# Nanobody design review: a bacterial YdhG-like domain-containing protein

A tryptophan on a loop marked the site on this bacterial YdhG-like domain-containing protein, beside strands bearing aliphatic side chains and arginines. Nothing was tested at the bench, and all structures and binding effects were model predictions.

Target sequence: MGTTSTDVEHYLDDLQHPLKDGVLRLRAAILACDPDLTEHVKWNAPSFCRDGQDRVTFRLHPRDELQLVFHRGAGVRADTAEFTFHDPTGLLTWLAPDRAVIDFPDLRAVDVRQAQVVALVRRWVST

Starting nanobody: EVQLVESGGGVVQPGGSLRLSCAASGFTFSSYFMYWYRQAAGIERELIASIFTDGRTSYVDSVKGRFTISRDNSENTMYLQMNSLRAEDTGLYYCAALKDPDKWAGWGGLDYWGQGTLVTVSS

Predicted starting complex, target first:
């Protein structure tokens, strides 16, 4: 299991969001999938880090959306032009060659997609 | 002045086709990622297709195999070929642009939006 953060726990205790149960379930499942994950609050949301870099981040504001953003950090990466990632699930919607989102419109989508999402996260954070 | 101007919307029967265009001016078109968004009544805009500066594309599942995004950098124009249209494809279609997000430091929005072109699919 990845390392929990008191700051993330405090953020979640205070969170007012219609899909909060989905946030809590996804957080727990993601932390459980990789012991080298850490978490903190960044961009006004919980963010999961591997090797000191933000890799998967919730997007919860301003419109009460529930999304997971798959990314390779905020900085410029030298290998972006050569980067590829195979998504057999079709859940990722790509905003850039190295940035994608998964949307969860309701708690049903969280339940149905959770296993696939966790599998994508495990592969993603290793890139 | 930056402009994104959509055209090609209209009324079409289910199973029909439309080709949308997005004419861009006021910025270096070839340096921007380009997108099509769709907005049905009572729903927030949704991203449906992306085309990047290296030509790679991405689609949401609901349009894969039916819609094709393309760009012509010499004409500063992006296109959306829509085939096998369905009633649920009805909505206002927007083009949008984002400068290379490798320097993006957070959850920024897109840089530019068009005003939209209406597509109505009715039997």
């Amino acid at each position: 299991m990845g390392t929990t953060s008191t700051d993330v726990e405090h953020y979640l205790d205070d969170l007012q969001h219609p899909l909060k149960d989905g946030v809590l379930r996804l957080r727990a499942a993601i932390l459980a999938c990789d012991p080298d994950l850490t978490e903190h609050v960044k961009w006004n949301a919980p963010s999961f880090c591997r090797d000191g870099q933000d890799r998967v981040t919730f997007r919860l504001h301003p419109r009460d959306e529930l999304q997971l953003v798959f990314h390779r950090g905020a900085g410029v990466r030298a290998d972006t032009a050569e980067f590829t990632f195979h998504d057999p699930t079709g859940l990722l919607t790509w905003l850039a060659p190295d940035r994608a989102v998964i949307d969860f419109p309701d708690l049903r989508a969280v339940d149905v997609r959770q296993a696939q999402v966790v599998a994508l996260v495990r592969r993603w954070v290793s890139t | 002045e930056v402009q994104l101007v959509e055209s090609g919307g209209g009324v079409v029967q289910p199973g029909g086709s439309l080709r949308l265009s997005c004419a861009a001016s006021g910025f270096t078109f070839s340096s921007y990622f380009m997108y099509w968004y769709r907005q049905a009544a009572g729903i927030e805009r949704e991203l449906i297709a992306s085309i990047f500066t290296d030509g790679r594309t991405s689609y949401v599942d609901s349009v894969k195999g039916r819609f094709t995004i393309s760009r012509d950098n010499s004409e500063n124009t992006m296109y959306l070929q829509m085939n096998s249209l369905r009633a649920e494809d009805t909505g206002l279609y927007y083009c949008a642009a984002l400068k290379d997000p490798d320097k993006w430091a957070g959850w920024g929005g897109l840089d530019y939006w068009g005003q939209g072109t209406l597509v109505t699919v009715s039997s």

Numbering is sequential along each chain, not by an antibody scheme. At the start, the binder's W107 lay against that tryptophan, target W43, while binder F33, Y35, S50, F52 and S58 gathered along the target stretch from W94 to P97.

## 1. A105->L

The CDR3 swap A105->L was predicted to bind better than the start and became the reference. Alanine had only grazed target W43, whereas leucine nestled against target W43, T57, V69, H71 and R99, probably filling an underused, partly hydrophobic patch.

Its neighbours adjusted too. Binder W107 left target W43, T57 and V69, binder W104 gained contact with target R59 and V101, and binder D102 formed a hydrogen bond to the backbone of target G75.

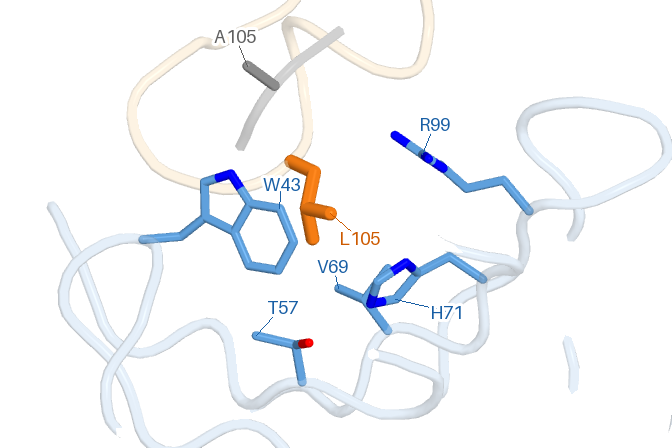
A105->L, with the old side chain in gray, the new in orange, and target W43, T57, V69, H71 and R99 in blue. Throughout, dashed lines are the polar contacts of just the one model drawn; some don't hold up in repeat predictions, and the text doesn't count them.

## 2. L105->Y

With L105->Y, predicted affinity was lower than the reference's. Tyrosine kept target W43 and H71 but lost T57, V69 and R99, and the backbone of binder G108 lost its hydrogen bond to target R59. The larger, flat ring apparently fitted less well than branched leucine, which stayed.

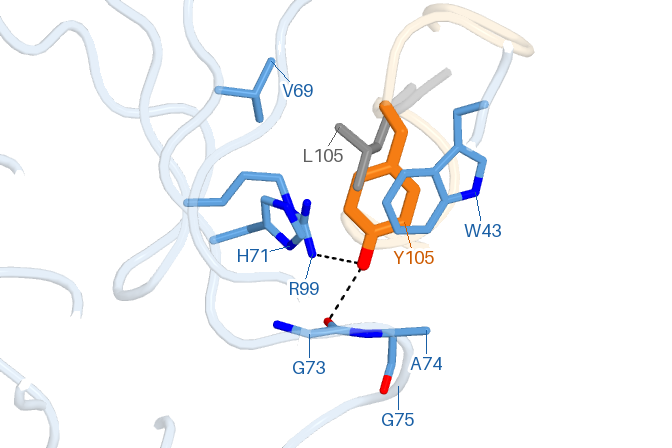
L105->Y among target W43, V69, H71 and R99.

## 3. L105->E

L105->E was expected to give a far weaker binder. Leucine had sat against target W43, V69 and their neighbours, but the glutamate variant could not be placed reliably. Burying a carboxylate there probably cost more than nearby target R99 could repay.

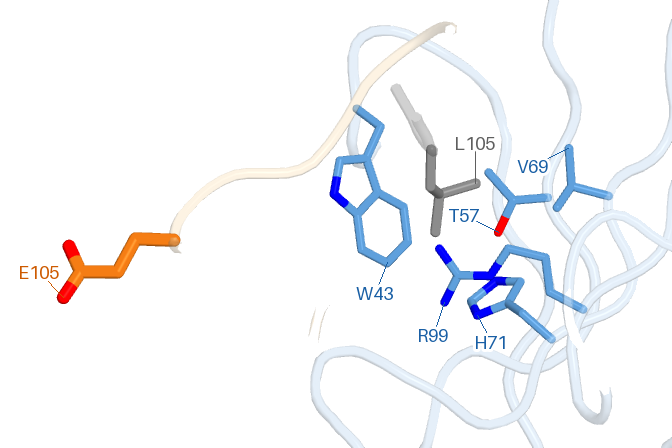
L105->E laid onto the reference pose, with target W43, T57, V69, H71 and R99.

## 4. G106->N

G106->N in CDR3 left predicted affinity about the same and was not kept. Glycine had brushed target W43 and R59, asparagine brushed only W43, and binder L105 slipped away from target R99. So marginal a position seemed to have room for a small polar side chain.

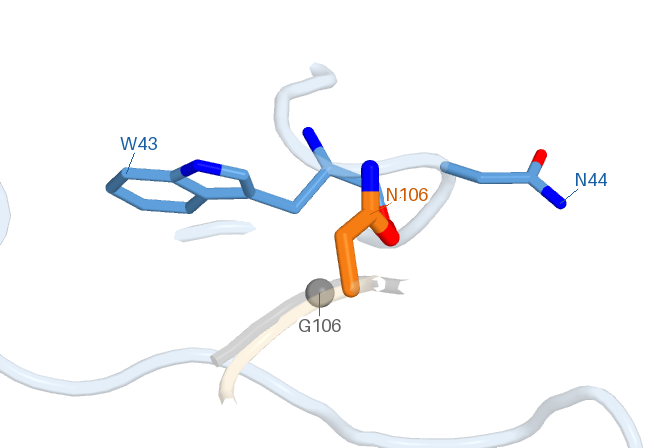
G106->N beside target W43 and N44.

## 5. D54->F

The CDR2 swap D54->F was predicted to bind about as well as the reference, so aspartate stayed. It had scarcely reached target P97, while phenylalanine rested on target A81 and P97. However, the backbone of binder P101 lost a hydrogen bond to target R99, which may have offset the added packing.

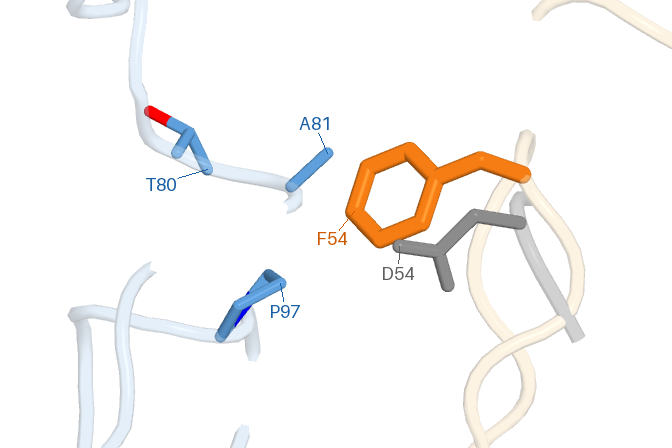
D54->F near target T80, A81 and P97.

## 6. F52->I

Predicted affinity was much lower after F52->I in CDR2. Phenylalanine had spanned target W94, L95, A96 and P97, and with isoleucine no dependable binding arrangement emerged. Hydrophobicity alone seemed insufficient where a broad ring had lain along the strand.

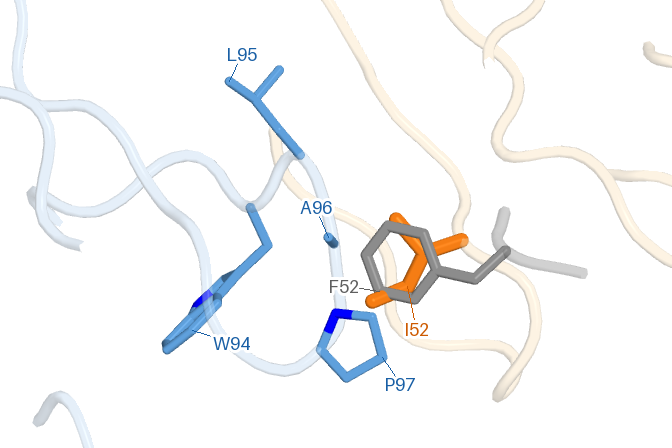
F52->I with target W94, L95, A96 and P97.

## 7. Y35->F

Y35->F in CDR1 was predicted to bind far worse. Tyrosine had both pressed against target L95 and hydrogen-bonded to its backbone, whereas the variant's placement was uncertain. Phenylalanine lacks only the hydroxyl, which pointed to that bond as an anchor.

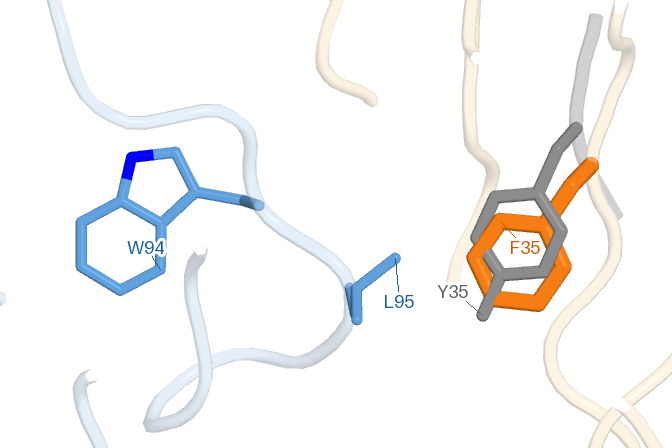
Y35->F next to target W94 and L95.

## 8. F52->T

A much weaker binder was expected from F52->T. The ring's contact with target W94 through P97 gave way to an unresolved pose. Threonine, like isoleucine, branches close to the backbone and offers no flat face, so both results suggested a need for aromatic shape.

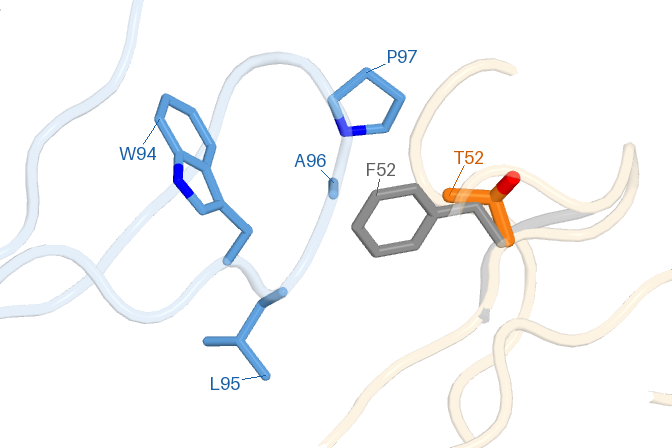
F52->T laid onto the reference pose, with target W94 through P97.

## 9. F33->H

F33->H in CDR1 gave higher predicted affinity and joined L105 in the reference. Phenylalanine had touched target A96 and P97, histidine kept only A96, and binder L105 lost contact with target R99. These losses did not explain the gain, though a smaller, more polar ring may have suited the surroundings.

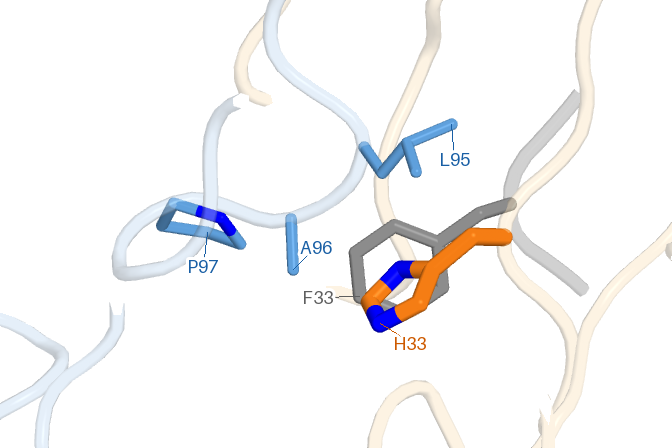
F33->H beside target L95, A96 and P97.

## 10. Y35->R

The Y35->R variant was predicted to bind much worse than the updated reference. It had no trustworthy pose to compare with tyrosine's hold on target L95. Arginine can donate hydrogen bonds, but its flexible, charged chain probably could not mimic a hydroxyl held on a rigid ring.

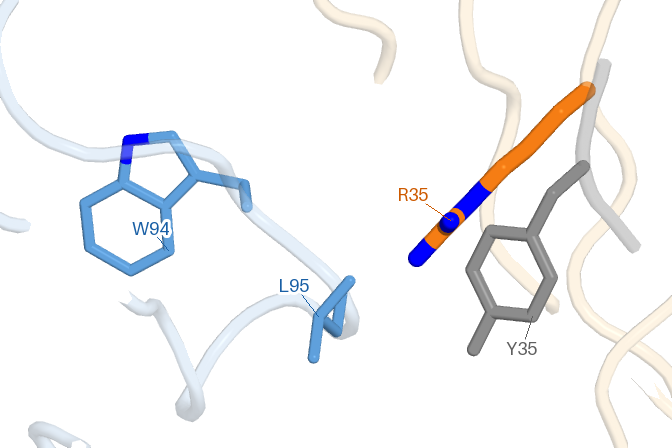
Y35->R with target W94 and L95.

## 11. S58->L

S58->L in CDR2 lowered predicted affinity sharply. Serine and leucine both lay against target W94, so the contacts offered no explanation. Crowding beside the strand was one possibility.

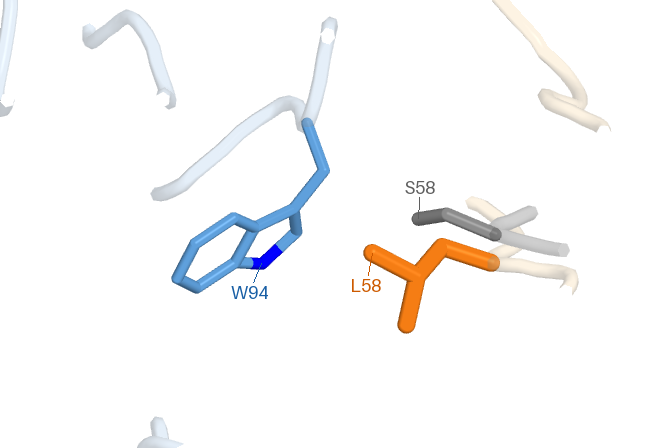
S58->L against target W94.

## 12. L105->K

L105->K was expected to make a far weaker binder. Leucine had engaged target W43, T57, V69 and H71, but lysine found no lasting partner and the pose moved. Binder H33, P101 and D102 lost their respective contacts with target A96, R99 and G75. Binder W104 now met target R99, and binder W107 met target T57 and R59, without making up the loss. Taken with glutamate, this suggested that the patch disfavored either charge.

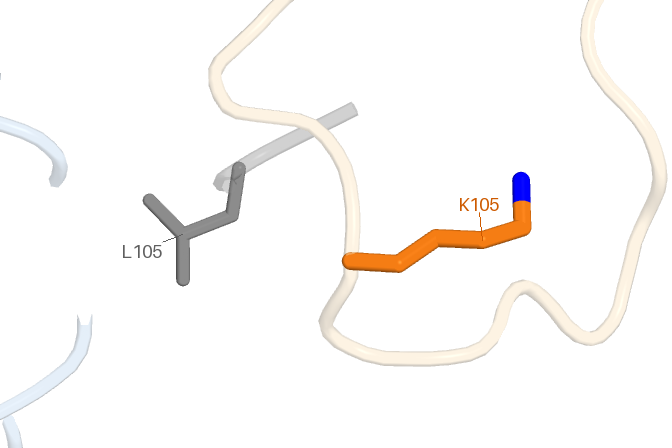
L105->K with the old binder laid onto the new pose and no target residue near enough to draw.

## 13. W104->I

The CDR3 swap W104->I was predicted to bind better and was carried forward with H33 and L105. Tryptophan had contacted target R59, V69, L95 and V101, with a hydrogen bond from its own backbone to R59. Isoleucine kept just V69 and L95. A compact aliphatic group may have settled more easily against them, although the contacts alone did not account for the improvement.

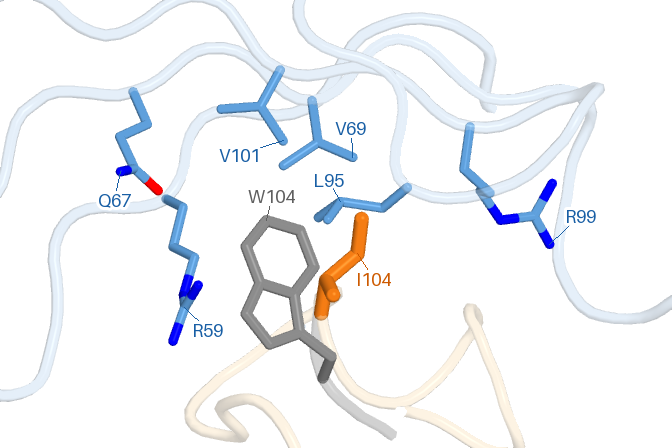
W104->I among target R59, V69, L95 and V101.

## 14. I104->Q

With I104->Q, predicted affinity fell far below the new reference's. Isoleucine had leaned on target V69 and L95, while the glutamine variant could not be positioned with confidence. A polar amide was probably a poor match for those hydrocarbon side chains.

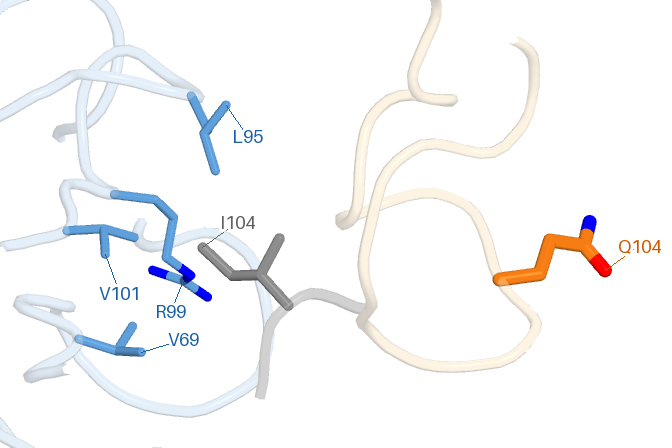
I104->Q laid onto the reference pose, with target V69, L95, R99 and V101.

## 15. G109->P

G109->P in CDR3 was predicted to bind far worse. Glycine had only skimmed target R59, yet the proline variant lacked any convincing pose. Proline restricts the backbone, so an altered loop shape seemed a likelier cause than the loss of that faint contact.

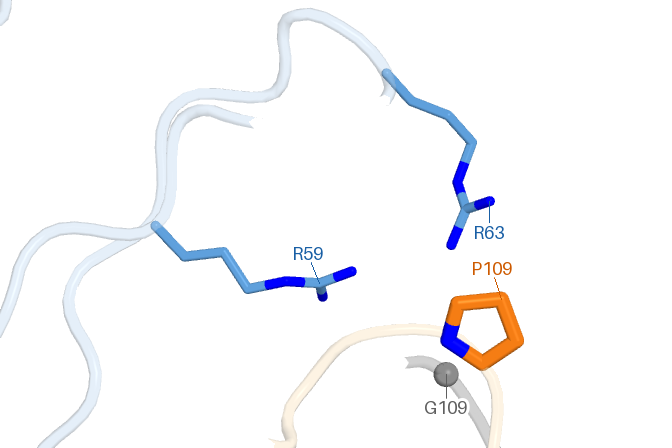
G109->P near target R59 and R63.

## What this target wants from a binder

The best design combined F33->H, W104->I and A105->L. It was predicted to bind far better than the start, with a confidently modelled interface.

Final sequence: EVQLVESGGGVVQPGGSLRLSCAASGFTFSSYHMYWYRQAAGIERELIASIFTDGRTSYVDSVKGRFTISRDNSENTMYLQMNSLRAEDTGLYYCAALKDPDKILGWGGLDYWGQGTLVTVSS

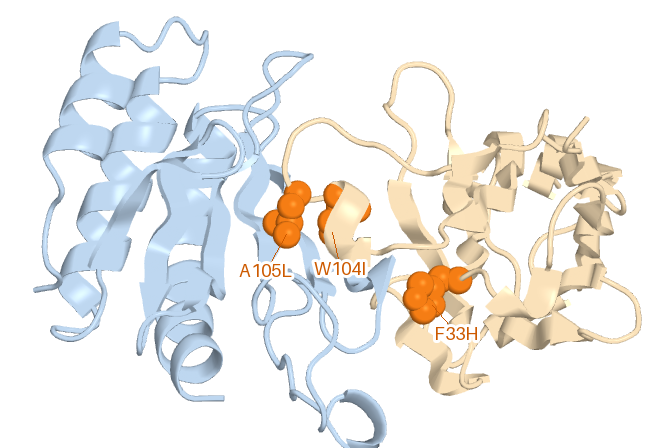
The whole final complex, with the target in pale blue, the binder in pale orange, and side chains that differ from the start as orange spheres.

Along target W94 to P97, the predictions favored a binder with tyrosine at 35, whose hydroxyl could reach the backbone, an aromatic ring at 52 and a small serine at 58. Histidine was preferred to phenylalanine at 33, though it was not among the final contacts. Binder S50 hydrogen-bonded to the backbone of target W94, and binder R56 to that of target T80 and F83, but neither was varied.

In CDR3, the predictions favored branched aliphatic side chains: I104 against target V69 and L95, and L105 against target W43, V69 and H71. Around them, binder D102 formed a salt bridge with target R99, binder W107 rested on target N44 and H61, and the backbone of binder G108 bonded to target R59, all untested by swaps. Binder positions 54 and 106 each tolerated the swap tried, without predicted benefit.

The predictions argued against charge or tyrosine at binder position 105, a polar amide at 104, non-aromatic replacements at 52, loss of the tyrosine at 35, leucine's bulk at 58 and proline at 109.